# Nanobody substitutions against a Vibrio ribbon-helix-helix protein

The target is a ribbon-helix-helix domain-containing protein from Vibrio.

Target sequence: MVGKFIFEKSSSTYIKKSRSVRVLGHTTSISLENKYWEILDEISRKENMSRGMIISKIYQEAIDNDVKINNFSSILRTVCVIYLESNQKKSV

Starting nanobody, numbered sequentially along its chain: QVQLQESGGGLVQAGGSLRLSCAASAASVFITEMGWYRQAPGKERAAAAAASRVGSTYAADSVKGRFTISRDNAKNTVYLQMNSLKPEDTAVYYCAALYRFLVPKVYWGQGTQVTVSS

Computed backbone of the complex, before any changes:
């Protein structure tokens, strides 16, 4: 399973893609590798929230907890990793 | 802010059963663990049982085989089935939820009393 996904149609996963996203009422441009956009879309489906709403929630949580926002893309990647660690079965 | 509401505590005879429920106020894939701690009189609060979102469970040795934890992610609710209750299970039972997002936080319920009479 894993080897097939690594070697099959994965050439664009590492390429950054910029998207315009509405964050707390303001349009901003966010650049992330395509794999992270895929993960954010998965979170969006499971939380039943739009991608923009998920990103706004992450931004608001960073502000509410005094997390320094020098690189918002790095914060978004971190949330994606936390999601994967917590929401994937490994024993089956 | 996540609020936790416990229910199901009470008084029961030794050998009896109780089922505790705890509902979280918000649905989230970032509430990664939910479970129960208990505090007996004069003792420190100690973990009793916990469940992850993906089905992993933990139970303290003192309750293994008697307590069964389950979690309904759709309802943001964790359940503790307590069977074969003993007087030493008497405690305040606190629901806990681990919110693992940017800054991990543990949210606590207000507790529910479980009293097991001999």
């Amino acid at each position: 399973m894993v080897g097939k996904f690594i070697f099959e149609k994965s050439s664009s996963t590492y390429i950054k893609k910029s998207r315009s996203v509405r964050v707390l009422g303001h349009t901003t441009s966010i650049s992330l590798e395509n794999k992270y956009w895929e993960i954010l879309d998965e979170i969006s489906r499971k939380e039943n929230m739009s991608r923009g709403m998920i990103i706004s929630k992450i931004y608001q949580e960073a502000i509410d907890n005094d997390v320094k926002i020098n690189n918002f893309s790095s914060i978004l990647r971190t949330v994606c990793v936390i999601y994967l660690e917590s929401n994937q079965k490994k024993s089956v | 802010q996540v609020q936790l509401q416990e229910s199901g505590g009470g008084l029961v005879q030794a050998g009896g059963s109780l089922r505790l429920s705890c509902a979280a106020s918000a649905a989230s894939v970032f509430i990664t663990e939910m479970g129960w701690y208990r505090q007996a009189p004069g003792k420190e609060r100690a973990a009793a049982a916990a469940a992850s979102r993906v089905g992993s469970t933990y139970a303290a040795d003192s309750v293994k085989g008697r307590f069964t934890i389950s979690r309904d992610n759709a309802k943001n609710t964790v359940y503790l089935q307590m069977n074969s209750l003993k007087p030493e299970d008497t405690a305040v039972y606190y629901c806990a939820a681990l919110y693992r997002f940017l800054v991990p936080k543990v949210y606590w319920g207000q507790g529910t009393q479980v009293t097991v009479s001999s």

Every structure and effect described here is computed, and none is confirmed by experiment.

## CDR1 and target E47

In round 1, S28->F in the binder is expected to lower affinity for the target. S28, in CDR1, hydrogen-bonds to target E47. Phenylalanine has no hydroxyl and bonds to E47 only through its backbone, so the ring probably adds bulk with nothing in return. S28 stays.

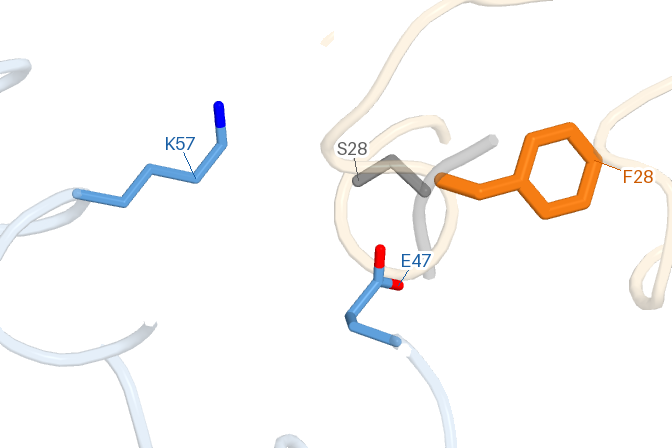
S28->F near target E47 and K57, with the old side chain in gray, the new one in orange and target residues in blue. Dashes in these pictures mark polar contacts in a single prediction; the text counts only contacts that most of the models share.

## CDR3 and the helix around target E61

Round 2 compares F101->L with the starting design, and the computed outcome is positive for binding. F101, in CDR3, lies against target I58, E61 and V79. Leucine keeps these and adds K57, while the backbone of binder L102 gains a hydrogen bond to target E61. Binder F30 shifts from target V79 and Y83 to E47. The smaller side chain may let the loop settle better against the helix, and L101 is carried forward.

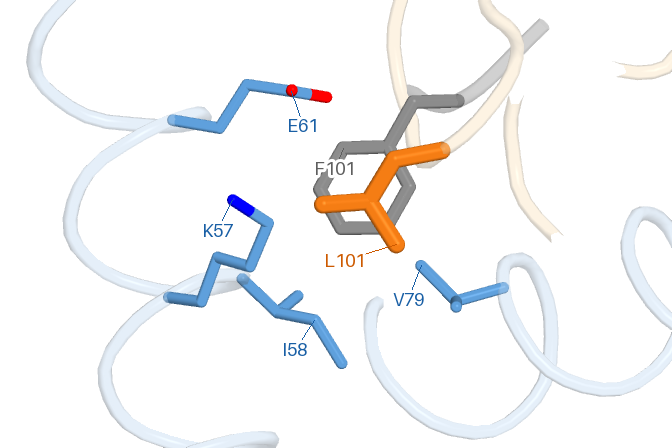
F101->L with target K57, I58, E61 and V79.

With L101->P in round 3, the modelled association with the target seems to deteriorate. Proline touches only target E61, giving up K57, I58 and V79, and binder L102 and V103 lose their backbone hydrogen bonds to E61. Its ring restricts the backbone and probably distorts the loop. The substitution is dropped.

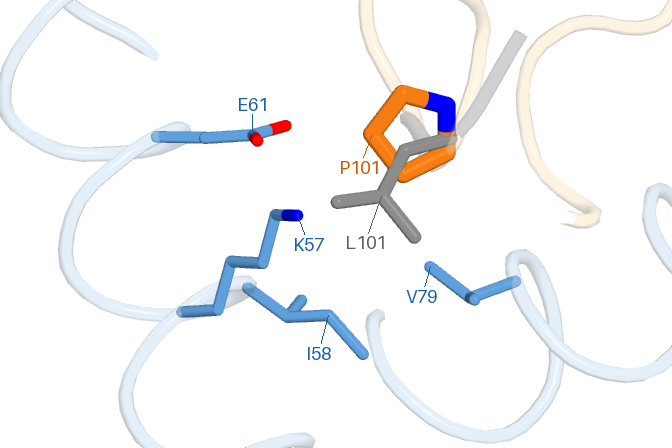
L101->P with target K57, I58, E61 and V79.

In round 4, predicted binding with L101->R improves. Arginine covers the same target residues as leucine, then adds a salt bridge with E61 and a hydrogen bond to the backbone of K57. This site seems to suit a long nonpolar stem ending in a positive charge. R101 joins the best design so far.

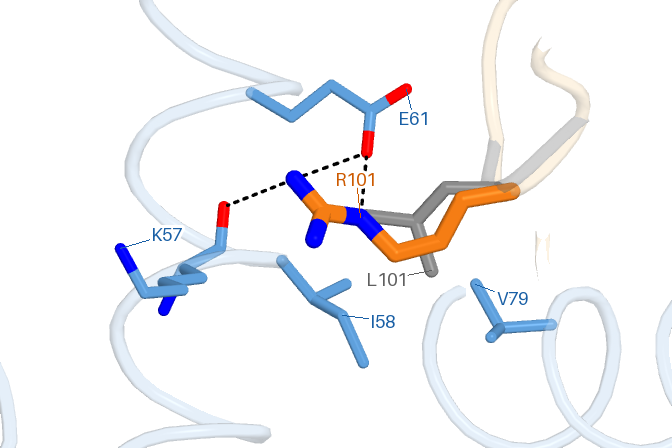
L101->R with target K57, I58, E61 and V79.

## CDR2 near the target's C-terminus, and the other loops

With V54->T and R101->L introduced in round 5, predicted affinity falls sharply. In CDR2, threonine meets target N87, Q88 and K89 just as valine does. Leucine gives up the salt bridge to target E61, the hydrogen bond to K57 and, this time, the contact with V79. Undoing the previous gain probably contributes, but the share due to T54 is unknown. Neither is kept.

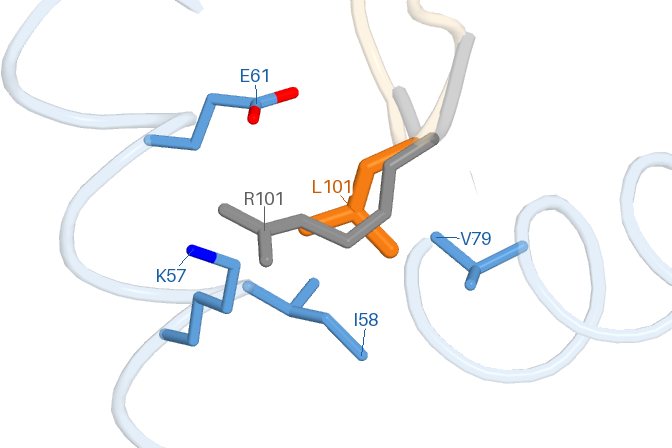
R101->L with target K57, I58, E61 and V79.

The pair R53->K and R100->H in round 6 is worth a look, because it improves predicted binding. Binder R53 hydrogen-bonds to target N87, whereas lysine both bonds to and rests against S86 and N87. At binder position 100, histidine keeps arginine's contact with target I82 but loses its salt bridge with E85. Binder V29, F30 and V54 also shed some contact. A closer fit of lysine at the polar end of the helix may outweigh these losses, though neither substitution is tested alone. Both are carried forward.

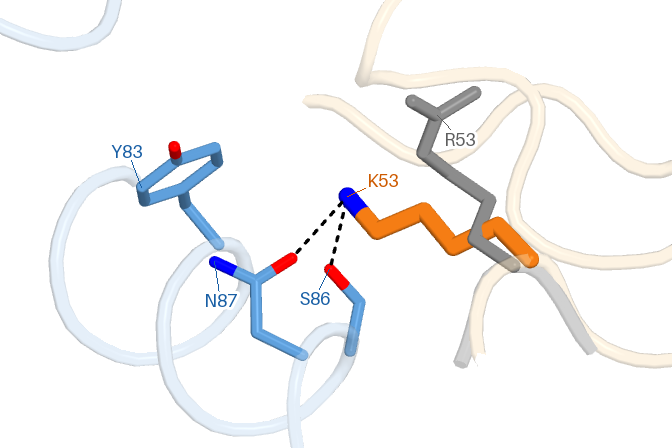
R53->K with target Y83, S86 and N87.

In round 7, L102->Y is expected to lower affinity. L102 of CDR3 sits against target E61, A62, I75 and V79, a mostly nonpolar patch. Tyrosine keeps the backbone hydrogen bond to E61, but trades packing against E61 and A62 for V67 and T78. The larger, polar-tipped ring seems to fit less well, and L102 stays.

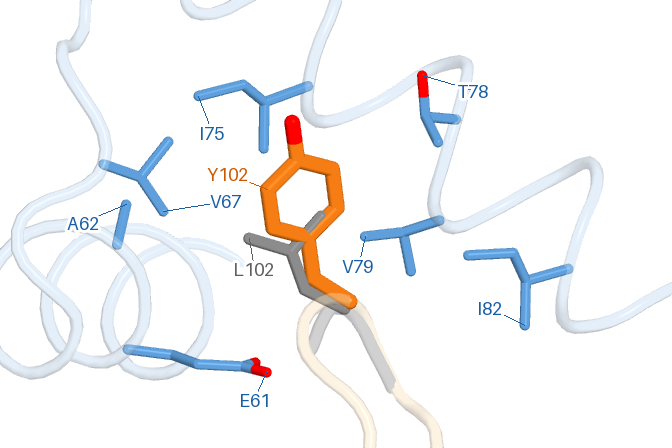
L102->Y with target E61, A62, V67, I75, T78, V79 and I82.

Round 8 compares V29->I plus L102->I with the best design so far, and the computed outcome is negative for binding. In CDR1, I29 keeps valine's contacts with target K46, E47 and Y83 and adds I43. Binder I102 keeps leucine's contacts and adds target I58. Although binder K53 stops packing against target N87, the contacts do not readily explain the decline. Both substitutions are dropped.

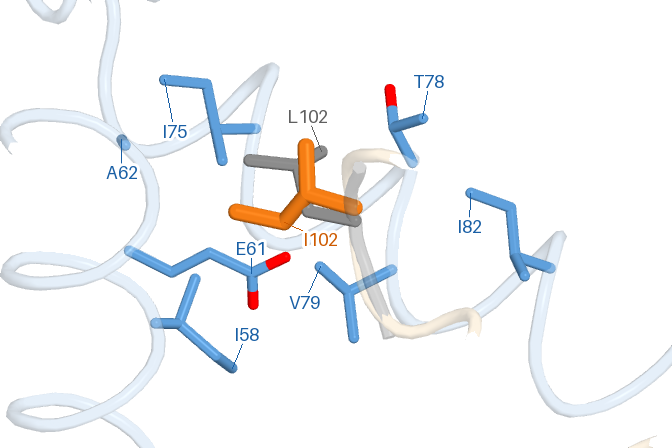
L102->I with target I58, E61, A62, I75, T78, V79 and I82.

With V54->G and R101->I in round 9, the modelled association seems to weaken. Glycine replaces valine's packing against target N87 and K89 with a backbone-to-backbone hydrogen bond to S86. Isoleucine touches target K57, E61 and V79 but cannot make arginine's polar interactions, and binder L102 loses its hold on E61. Either substitution could be responsible, and neither is kept.

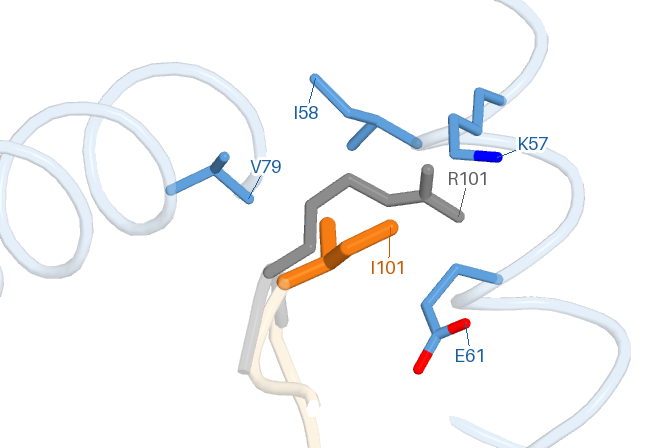
R101->I with target K57, I58, E61 and V79.

In round 10, predicted binding with V54->E worsens greatly. Glutamate leaves target N87 and K89 for K90, forming no salt bridge with either lysine, and binder K53 loses its hydrogen bond and packing with target S86. A nearby opposite charge does not guarantee a pairing, and here the acid seems to unsettle CDR2. V54 stays.

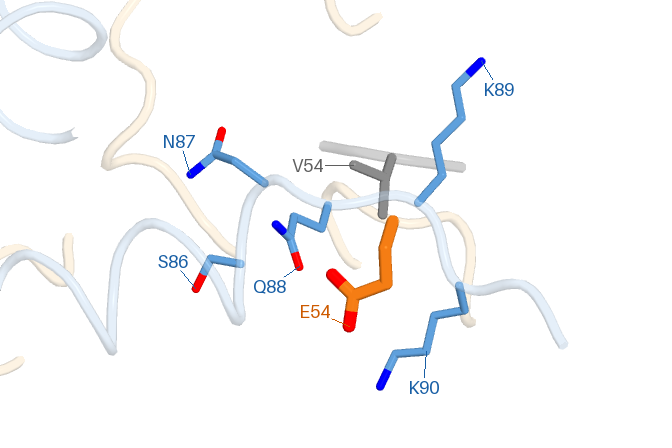
V54->E with target S86, N87, Q88, K89 and K90.

## Around target E47, V79 and N87

With S28->T introduced in round 11, predicted affinity holds about steady. Threonine also has a hydroxyl and preserves the hydrogen bond to target E47, which probably explains why it is tolerated where phenylalanine is not. The best design so far retains serine.

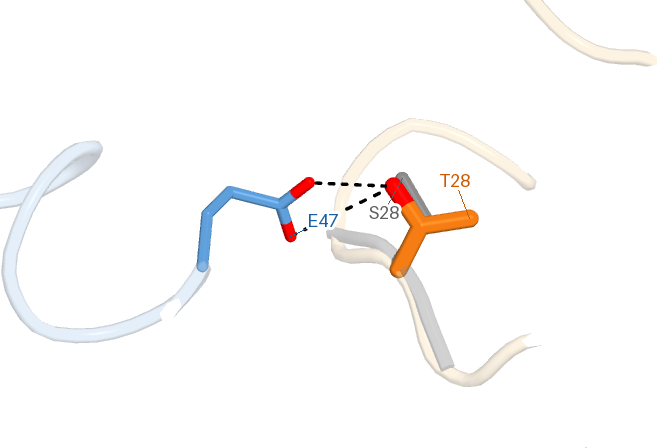
S28->T with target E47.

The pair V54->L and L102->W in round 12 is worth a look, because it severely impairs predicted binding. The variant cannot be placed reliably on the target, so its contacts are uncertain. Tryptophan may be too large for leucine's place by target A62, I75 and V79, in line with the tyrosine result, but L54 may also contribute. Both are dropped.

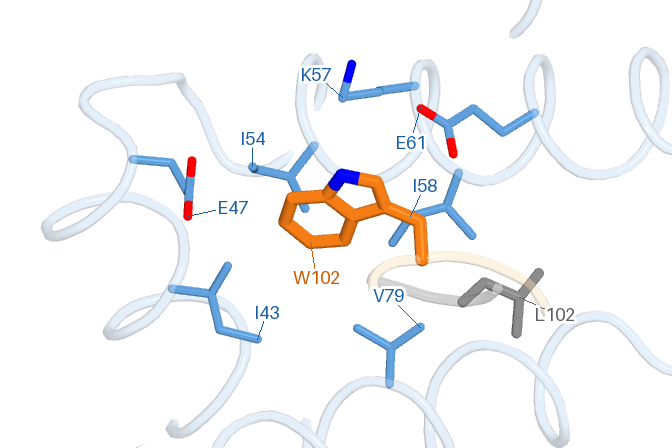
L102->W with target I43, E47, I54, K57, I58, E61 and V79.

In round 13, K53->L with H100->L is expected to lower affinity greatly. L100 still meets target I82, but L53 only grazes S86 and N87, and its side chain cannot hydrogen-bond to them. This suggests that losing lysine is the larger cost, although the pair does not isolate it. K53 and H100 stay.

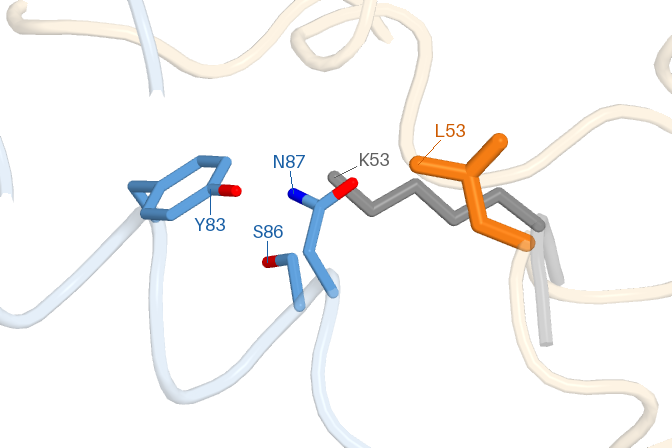
K53->L with target Y83, S86 and N87.

Round 14 compares S56->Q with the best design so far, and the computed outcome is essentially flat for binding. S56 of CDR2 hardly reaches target K89 and K90, while glutamine lies against both and hydrogen-bonds to the backbone of K90. These contacts may be worth little because the target's tail could be mobile and exposed to water. Serine is retained.

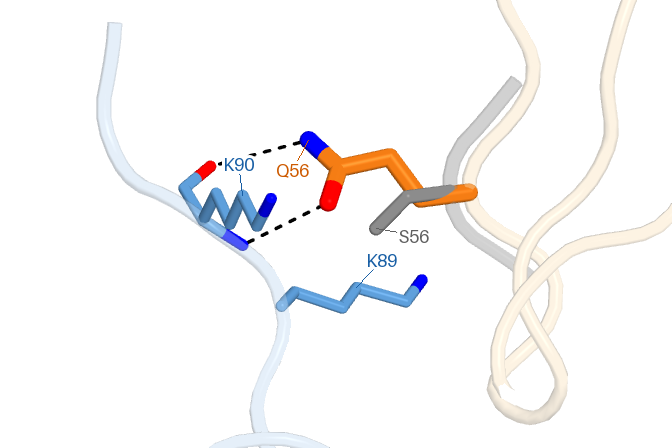
S56->Q with target K89 and K90.

## CDR3 between target E61 and V79

With L102->P in round 15, the modelled association seems to deteriorate severely. No dependable binding arrangement emerges, so contacts cannot explain the result. Proline lacks both leucine's reach and a backbone NH, so it plausibly sacrifices the nonpolar packing and the hydrogen bond to target E61 together. It is dropped.

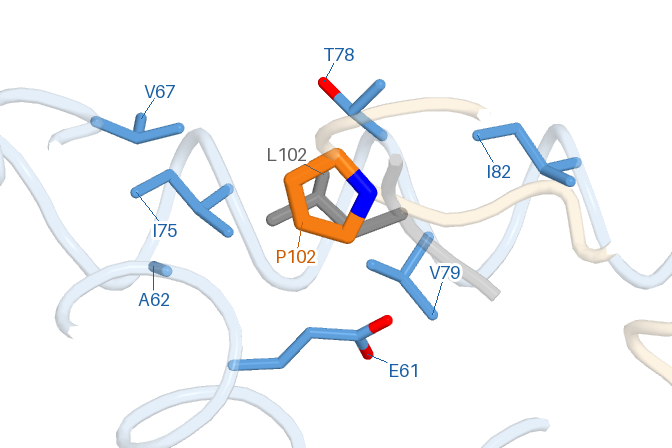
L102->P with target E61, A62, V67, I75, T78, V79 and I82.

In round 16, predicted binding with R101->Q and V103->Q worsens greatly. Q103 keeps valine's backbone hydrogen bond to target E61 and its contact with N65. Q101 hydrogen-bonds to target E61 and the backbone of K57, but loses the salt bridge and the packing against both residues. Neutral hydrogen bonds may be a poor replacement for arginine's charge and length, though Q103 could share the cost. Neither is kept.

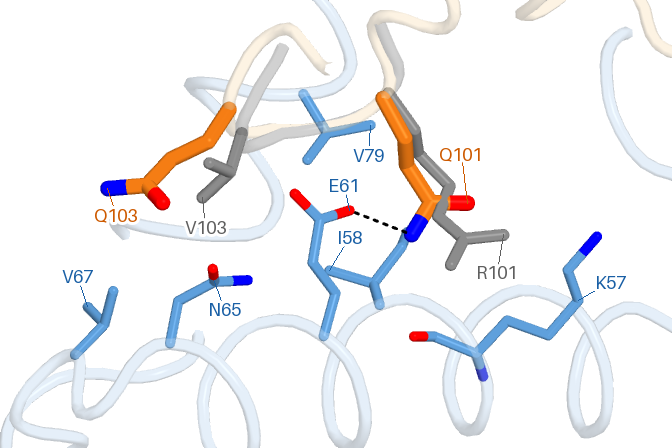
R101->Q and V103->Q with target K57, I58, E61, N65, V67 and V79.

With V29->I and L102->F introduced in round 17, predicted affinity falls steeply. The placement of this variant is too uncertain to read contacts from. An aromatic ring may again crowd the site of binder L102, but I29 appears only in unfavorable pairs and cannot be ruled out. Both are dropped.

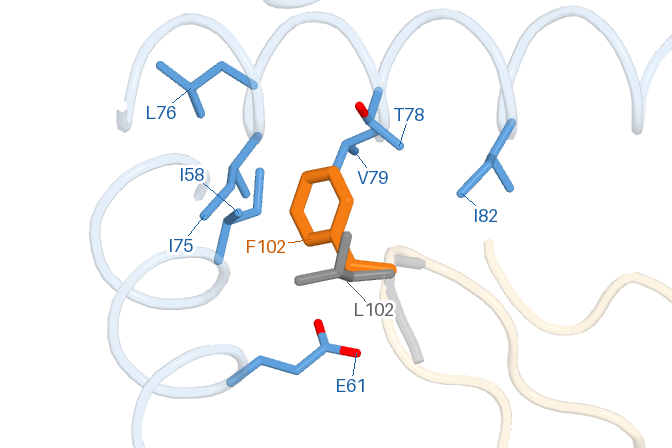
L102->F, with the variant overlaid on the earlier design's pose, beside target I58, E61, I75, L76, T78, V79 and I82.

## The whole interface

The best design overall comes from round 6. It carries R53->K, R100->H and F101->R, and is predicted to bind far better than the starting nanobody.

Final sequence: QVQLQESGGGLVQAGGSLRLSCAASAASVFITEMGWYRQAPGKERAAAAAASKVGSTYAADSVKGRFTISRDNAKNTVYLQMNSLKPEDTAVYYCAALYHRLVPKVYWGQGTQVTVSS

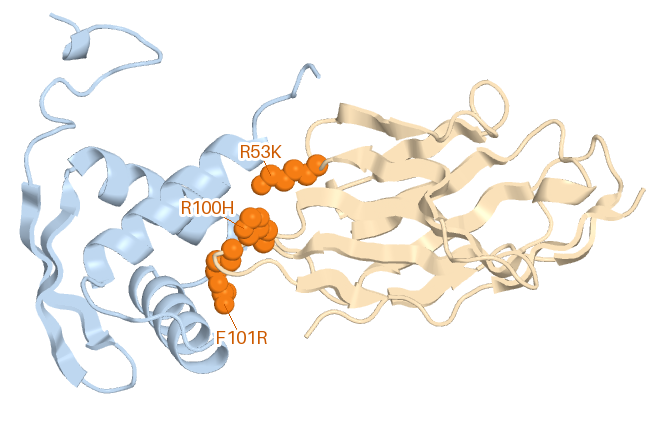
The final complex, with the target in pale blue, the binder in pale orange and the side chains that differ from the start as orange spheres.

In CDR3, the predictions favor arginine at 101, lying along target K57 and I58 and pairing with E61. They favor leucine at 102, against target A62, I75 and V79, with the backbones of binder 102 and 103 hydrogen-bonded to target E61. Histidine at 100, beside target I82, is supported only together with K53.

In CDR2, they favor that lysine bonding to target S86 and N87, and a compact valine at 54 against target N87 and K89. Binder position 56 accepts serine or glutamine. In CDR1, they favor a small hydroxyl side chain at 28 for target E47, with binder V29 and F30 packing alongside.

The predictions argue against proline at binder 101 or 102, aromatic rings at 28 or 102, and glutamate at 54. Less certainly, since the evidence includes paired substitutions, they also argue against removing the positive charges at 53 and 101.